Substitutions in an antibody Fv directed at Immunity protein 8

The surface in question on Immunity protein 8, from Gammaproteobacteria, is a stretch of beta strands and their neighbouring loops, with leucines and a phenylalanine set among acidic and polar side chains. The binder covering it is an antibody Fv, with its heavy chain (HC) and light chain (LC) each numbered sequentially. Every structure and outcome here is a computed prediction, and binding has not been measured.

Target sequence: MNIELLGISSDQLEPSDSGYPEDFENFDVLIELDLCFENHQADSVFFEFYVASPNAVSCRPINCFSPPTLVIEEFDWNVIKNRVAKLLVHANGSNSWTDVATKLSGQIRPVNLSCFPW

Starting design: VH: EVQLVQSGAEVKKPGSSVKVSCKASGGTLFSHQLSWVRQAPGQGLEWMGAIYPVVGKANYAQKFQGRVTITADESTSTAYMELSSLRSEDTAVYYCARRKNAKLYFKYWGQGTLVTVSS VL: NFMLTQPHSVSESPGKTVTISCTRSSGSIGSNYVQWYQQRPGSAPTTVIYEDSKRPSGVPDRFSGSIDSSSNSASLTISGLKTEDEADYYCQSIEDNQSYYVFGGGTKLTVL

Folding the sequences together gives this model.
Amino acid sequence: MNIELLGISSDQLEPSDSGYPEDFENFDVLIELDLCFENHQADSVFFEFYVASPNAVSCRPINCFSPPTLVIEEFDWNVIKNRVAKLLVHANGSNSWTDVATKLSGQIRPVNLSCFPW
Amino acid sequence: EVQLVQSGAEVKKPGSSVKVSCKASGGTLFSHQLSWVRQAPGQGLEWMGAIYPVVGKANYAQKFQGRVTITADESTSTAYMELSSLRSEDTAVYYCARRKNAKLYFKYWGQGTLVTVSS
Amino acid sequence: NFMLTQPHSVSESPGKTVTISCTRSSGSIGSNYVQWYQQRPGSAPTTVIYEDSKRPSGVPDRFSGSIDSSSNSASLTISGLKTEDEADYYCQSIEDNQSYYVFGGGTKLTVL
Repeated sequence: MNIELLGISSDQLEPSDSGYPEDFENFDVLIELDLCFENHQADSVFFEFYVASPNAVSCRPINCFSPPTLVIEEFDWNVIKNRVAKLLVHANGSNSWTDVATKLSGQIRPVNLSCFPW
Repeated sequence: EVQLVQSGAEVKKPGSSVKVSCKASGGTLFSHQLSWVRQAPGQGLEWMGAIYPVVGKANYAQKFQGRVTITADESTSTAYMELSSLRSEDTAVYYCARRKNAKLYFKYWGQGTLVTVSS
Repeated sequence: NFMLTQPHSVSESPGKTVTISCTRSSGSIGSNYVQWYQQRPGSAPTTVIYEDSKRPSGVPDRFSGSIDSSSNSASLTISGLKTEDEADYYCQSIEDNQSYYVFGGGTKLTVL
């Protein structure tokens, strides 16, 4: 089954789907994805990942596991959306959300795992 | 900041249809699920249905299935709710409301549109 | 496919505390987050609690939310009542598929 993107946003931005960080070149922003299998929009699942500048990544705590992160030099919604679109094609043909999460592991991760058995 | 602005009040006869619009400003309508919620006079809030504008697909509450159609026009950042076969009990204020993505609550509400169904 | 039941009205004096209940008819209240909305006359609803107990920015900390699994209910508690708190209050949850929303019947709060 093919994956559809129903929505993309960040609670750290205003507006959440079109806003920009105060500094376009120094940011570390959590992006949320609303995904469904094609024609199953009633059964959507949320995924998340960070979008961060190189400087922001270098300032993260040491000796900690890093969360899934897309590193880009300048915050740009078009770049982010294009990278997400390419990523989701890689999960097409999946039969379950577990399969999707496995295929995309390390790049994006499920939000609120209690919403689906994993 | 996103603002949702709805079309004006309407008076309709029983058996007719109404189409209410909801236009987003200060952002896009279409990166989030948008719902329609109605409130009859002196009554509570009732969810009617929602659309995912990015894909143009909608879900409806069972009570309204077959009578309600929710659509969106990306070029104008406008969503529409059409309710057919109107009855007097459809007299209500109709709200559009937008969900914050992974947060399952309605953060943004339109001002409401009064639809009066009377003979 | 469940209902959320609220008391029709509650009243209390300024400075006191009121609790508004929201009981789920089938399935567990804890299965999905509960939201609370305030609606003043002539206005659209505004969120006062989300995700059971969290407050949006600008909502005073005298508003609190809680879940009671034993009674299968959520509660909105408003302490230090002010006359401006007089409004209708609605709880809201979703069905397990996260695409269908359920509102409680609403509670009219009167501050005497």

The first variant makes HC S31N in CDR-H1 and LC S99D in CDR-L3, and it scores below the starting design. Neither molecule can be placed reliably on the target, so there are no contacts to explain the difference. We stay with the start.

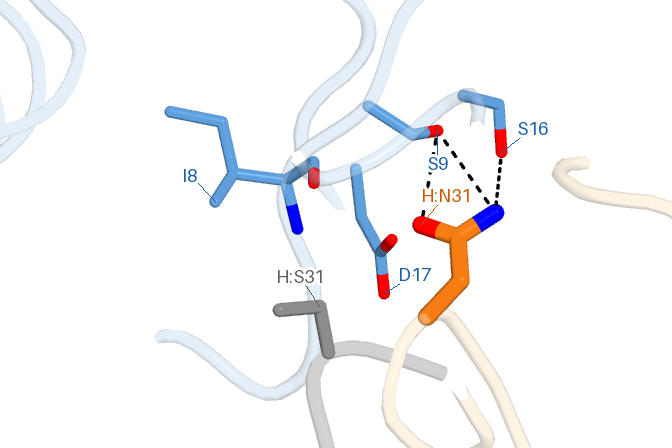
HC S31N with target Ile8, Ser9, Ser16 and Asp17, showing the old side chain in gray, the new in orange and the target residues in blue. Throughout, dashed lines are the polar contacts of just the one model drawn; a bond that most other predictions lack is treated as absent in the text.

Combining HC F30S, HC V54L and LC N97S gives a variant that scores far above the start. The Fv now has a definite pose. In CDR-H2, HC Leu54 lies against target Leu5 and Leu6, a hydrophobic patch that leucine may reach better than valine. HC Ser30 only grazes target Leu6 and Asp17, as LC Ser97 does target Ala42 and Asp43. Removing the bulky phenylalanine could also matter, and the effects cannot be separated. All three substitutions are carried forward.

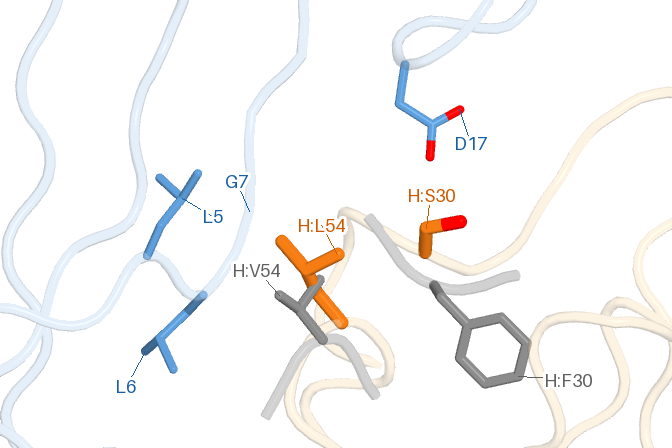
HC V54L and HC F30S with target Leu5, Leu6, Gly7 and Asp17.

Adding HC S31N and HC K107D is predicted to strengthen binding. Like the serine, HC Asn31 rests on target Gly7, Ile8 and Asp17 and hydrogen bonds to the Ile8 backbone, but it bonds to Asp17 through its side chain where serine uses its backbone. HC position 107 makes no lasting contact either way, though replacing lysine with aspartate could affect CDR-H3 indirectly. Both join the best design so far.

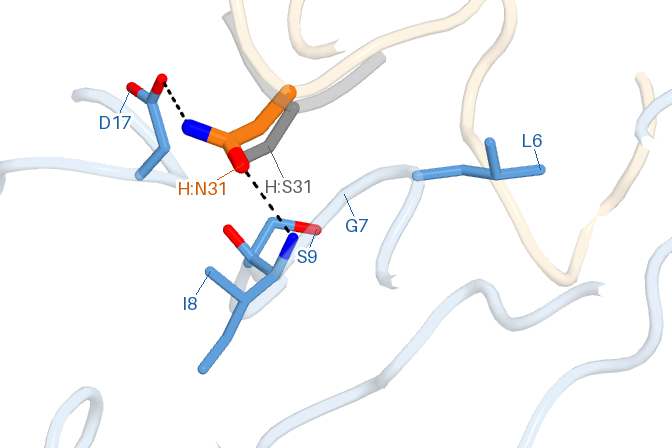
HC S31N beside target Gly7, Ile8 and Asp17.

A variant with HC G26R and HC Y52T scores far below the best design so far. HC Tyr52 lies against target Leu6 and Gln41 and hydrogen bonds to Ser44, whereas the short threonine keeps only Leu6. HC Arg26, like the glycine, just brushes target Glu14 and Pro15, while CDR-H1 trades its bonds to target Ser16 and the Asp17 side chain for others. Losing the tyrosine's reach is a plausible cause, although it is not isolated.

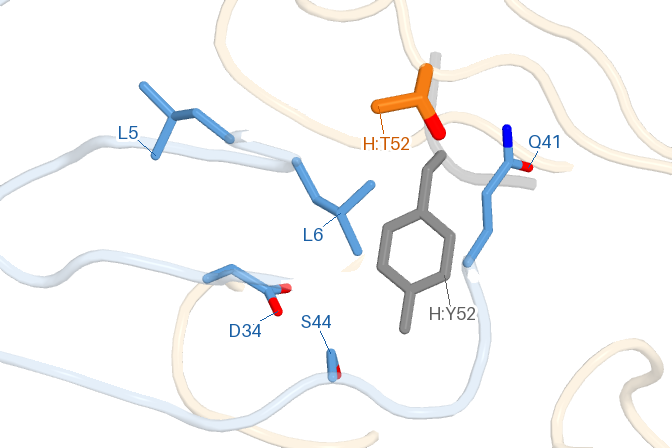
HC Y52T with target Leu6, Gln41 and Ser44.

HC A58T, LC I94L and LC S99N together leave predicted binding about the same. HC position 58 bonds to target Gln41 through its backbone, which threonine preserves, and LC position 94 has no stable contact. LC Asn99 keeps the serine's contact with target Ala42 and adds hydrogen bonds to the Gln41 and Ala42 backbone, but HC Asn59 loses its bond to Gln41. The gain and loss may cancel, and nothing is kept.

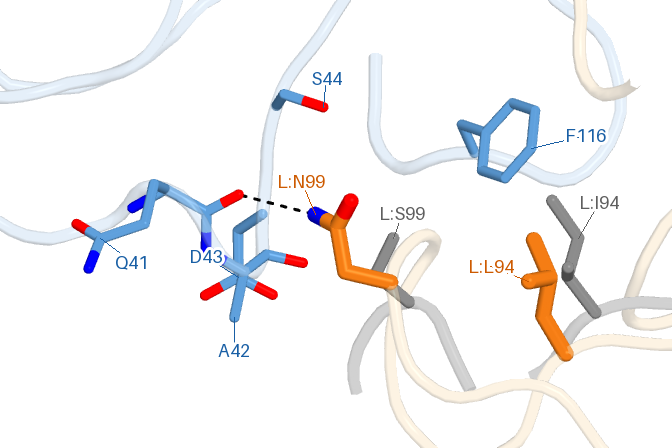
LC S99N and LC I94L with target Gln41, Ala42, Asp43 and Ser44.

Two reversions, HC N31S and LC S97N, score about level with the best design so far and are not adopted. HC Ser31 holds the same packing and again bonds to target Asp17 through its backbone, LC Asn97 stays at the fringe, and the HC Val2 backbone gains a bond to target Glu14. This suggests that neither HC Asn31 nor LC Ser97 is essential to the earlier gains.

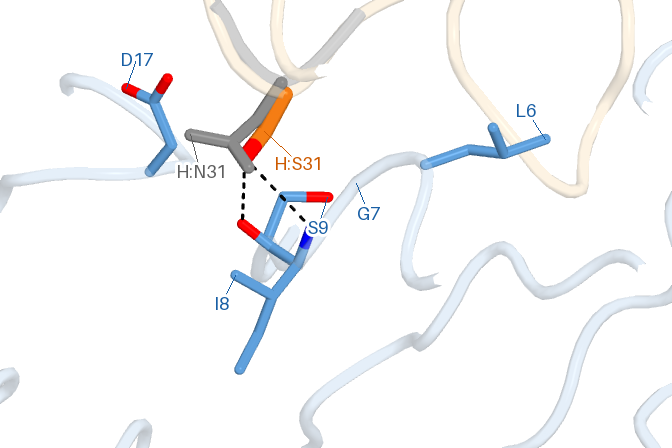
HC N31S beside target Gly7, Ile8 and Asp17.

The pair HC N31T and LC Q98V is predicted to weaken binding. HC Thr31 keeps the bond to the target Ile8 backbone, but stops packing against Asp17 and bonds to it only through its own backbone. HC Thr28 also loses its bond to that aspartate. LC Val98 settles against target Ser44 and Phe46, where glutamine only skims Ala42. A beta-branched residue may disturb CDR-H1 around Asp17, though the valine could share the blame.

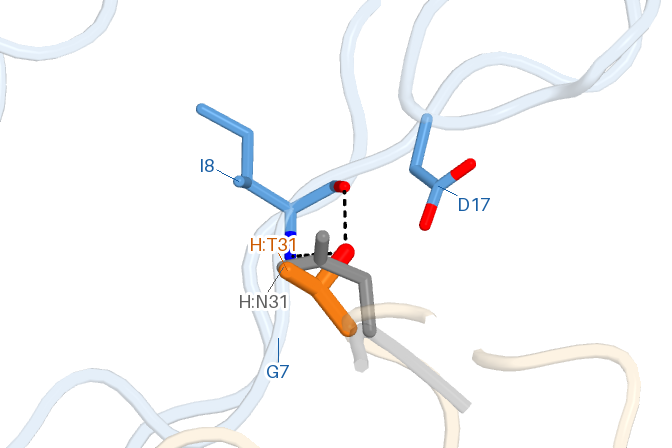
HC N31T with target Gly7, Ile8 and Asp17.

With HC N59H and HC A102L, the design scores below the best design so far. HC His59 still touches target Ala42 but lacks the asparagine's hydrogen bond to Gln41. In CDR-H3, HC Ala102 fits against target Glu32 and Phe46, with its backbone bonded to Glu32. Leucine extends the contact to target Leu33 and Asp34 but loses that bond, and HC Asn101 switches from target Ser9 to Asp11 and Ser16. The extra bulk may displace the loop at the expense of well-placed polar contacts.

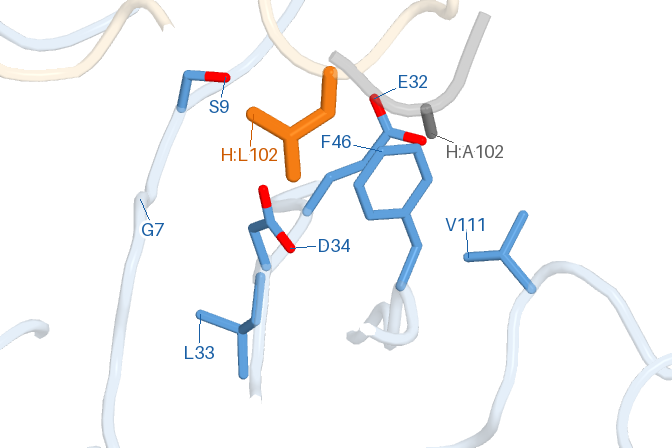
HC A102L with target Glu32, Leu33, Asp34 and Phe46.

The next variant, HC G26Y, HC N31D and HC Y52M, is predicted to weaken binding greatly. Its pose is no longer reliable, so we can reason only from the old contacts. HC Asp31 would put a negative charge beside target Asp17, and methionine lacks the hydroxyl that HC Tyr52 offers target Ser44. HC Gly26 is peripheral, but its replacement may contribute too.

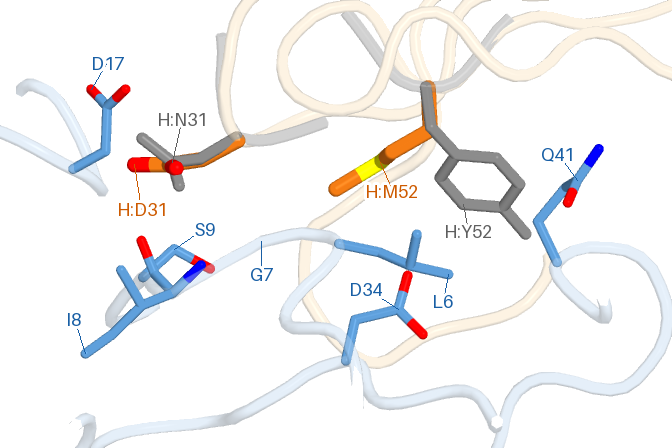
HC Y52M and HC N31D, laid onto the earlier design's pose, with target Leu6, Ile8, Asp17 and Gln41.

Predicted binding is essentially unchanged by HC A58T, LC D96S and LC Q98R. LC position 96 has no persistent contact, and LC Arg98 merely grazes target Ala42, as glutamine does, so these charge changes seem to fall outside the working interface. HC Thr58 keeps the backbone bond to target Gln41, while HC Asn59 again loses its own. None is retained.

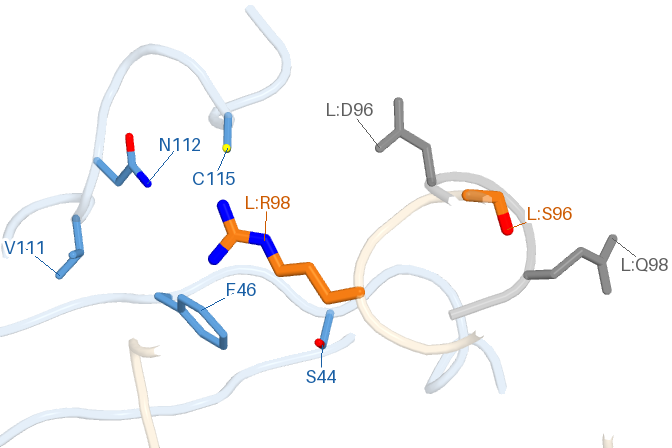
LC Q98R and LC D96S, with the old binder laid onto the new pose, and target Ser44, Phe46, Val111 and Asn112.

A variant carrying HC A102R, LC E95D and LC S99D scores far below the best design so far. HC Arg102 forms a salt bridge with target Glu32 but gives up alanine's backbone bond to it and the contact with Phe46. LC Asp99 and HC Asn59 both come away from target Ala42, and LC position 95 remains without a stable partner. As with leucine, size at HC position 102 may be the trouble, though LC Asp99 may also be unwelcome near an acidic loop.

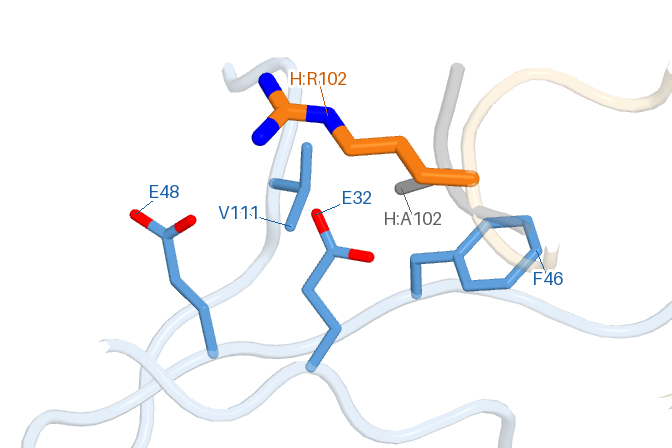
HC A102R with target Glu32, Phe46, Glu48 and Val111.

HC G26A, HC K100H and LC S99T score on a par with the best design so far, which stands. HC His100 replaces the lysine's salt bridge to target Asp11 with a hydrogen bond, so a polar partner may suffice there. LC Thr99 still meets target Ala42, and HC Ala26 lightly touches Pro15. CDR-H1 loses its bond to target Ser16 and rearranges those to Asp17, at no evident net cost.

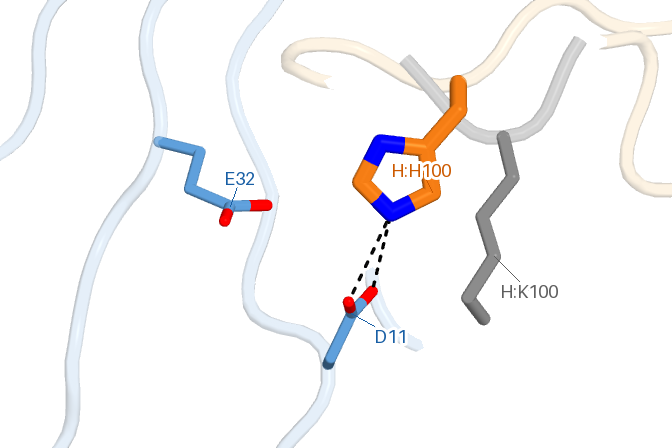
HC K100H with target Asp11 and Glu32.

Introducing HC N59K and LC S97T is predicted to weaken binding. HC Lys59 leaves target Gln41 and Ala42 for a salt bridge with Asp34, while LC Thr97 moves in against target Asp43 and bonds to Ser44, backbone to backbone. The pose shifts, and HC Asn31 loses its packing against target Ile8 and its bond to Asp17. The new contacts apparently fail to repay what the shift costs elsewhere.

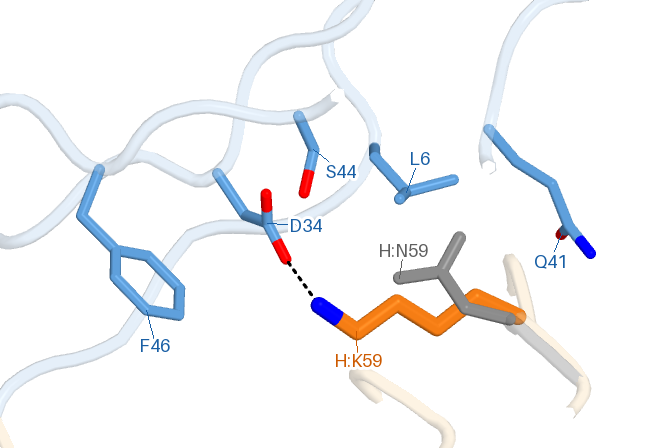
HC N59K, with the old binder laid onto the new pose, and target Asp34, Gln41 and Ser44.

The variant with LC S99N and LC Y101R scores above the best design so far, and both substitutions are kept. LC Asn99 sits against target Ala42 as serine does, neither residue at LC position 101 holds a contact, and HC Ala102 gains packing against target Val111. The arginine might act through the neighbouring CDR-H3 or through attraction to the acidic target, but the contacts do not settle the cause.

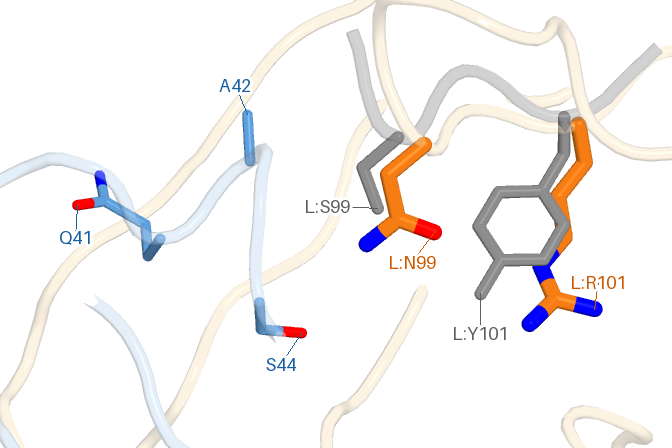
LC S99N and LC Y101R with target Gln41, Ala42 and Ser44.

That variant is the best overall, scoring far above the start with a confidently modelled interface. It carries HC F30S, S31N, V54L and K107D, and LC N97S, S99N and Y101R.

Final design: VH: EVQLVQSGAEVKKPGSSVKVSCKASGGTLSNHQLSWVRQAPGQGLEWMGAIYPLVGKANYAQKFQGRVTITADESTSTAYMELSSLRSEDTAVYYCARRKNAKLYFDYWGQGTLVTVSS VL: NFMLTQPHSVSESPGKTVTISCTRSSGSIGSNYVQWYQQRPGSAPTTVIYEDSKRPSGVPDRFSGSIDSSSNSASLTISGLKTEDEADYYCQSIEDSQNYRVFGGGTKLTVL

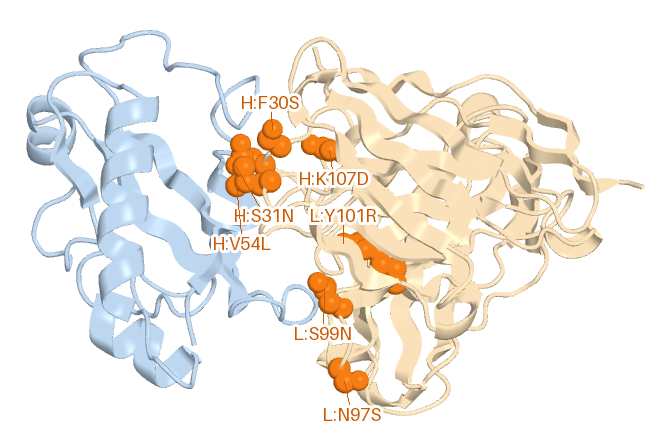
The final complex, with the target in pale blue, the binder in pale orange and side chains that differ from the start as orange spheres.

The predictions favor an interface carried by the heavy chain. In CDR-H2, that means hydrophobic HC Leu54 and Val55 at the target's leucine patch, HC Tyr52 spanning target Leu6, Gln41 and Ser44, HC Lys57 paired with target Glu4, and HC Asn59 beside target Gln41 and Ala42. In CDR-H1, they favor asparagine or serine at HC position 31, next to target Ile8 and Asp17. In CDR-H3, HC Arg99 pairs with target Asp34 and HC Lys100 and Lys103 with target Asp11, histidine being tolerated at 100, while HC Asn101, Leu104 and a small Ala102 cover target Phe46. The light chain adds a small, neutral polar residue at position 99, against target Ala42.

Although the substitutions are only seen in combination, the predictions argue against replacing HC Tyr52 or Asn59, enlarging HC Ala102, placing threonine or aspartate at HC position 31, or placing aspartate at LC position 99. Even on this acidic surface, they favor preserving the existing fit over adding a salt bridge that disrupts it.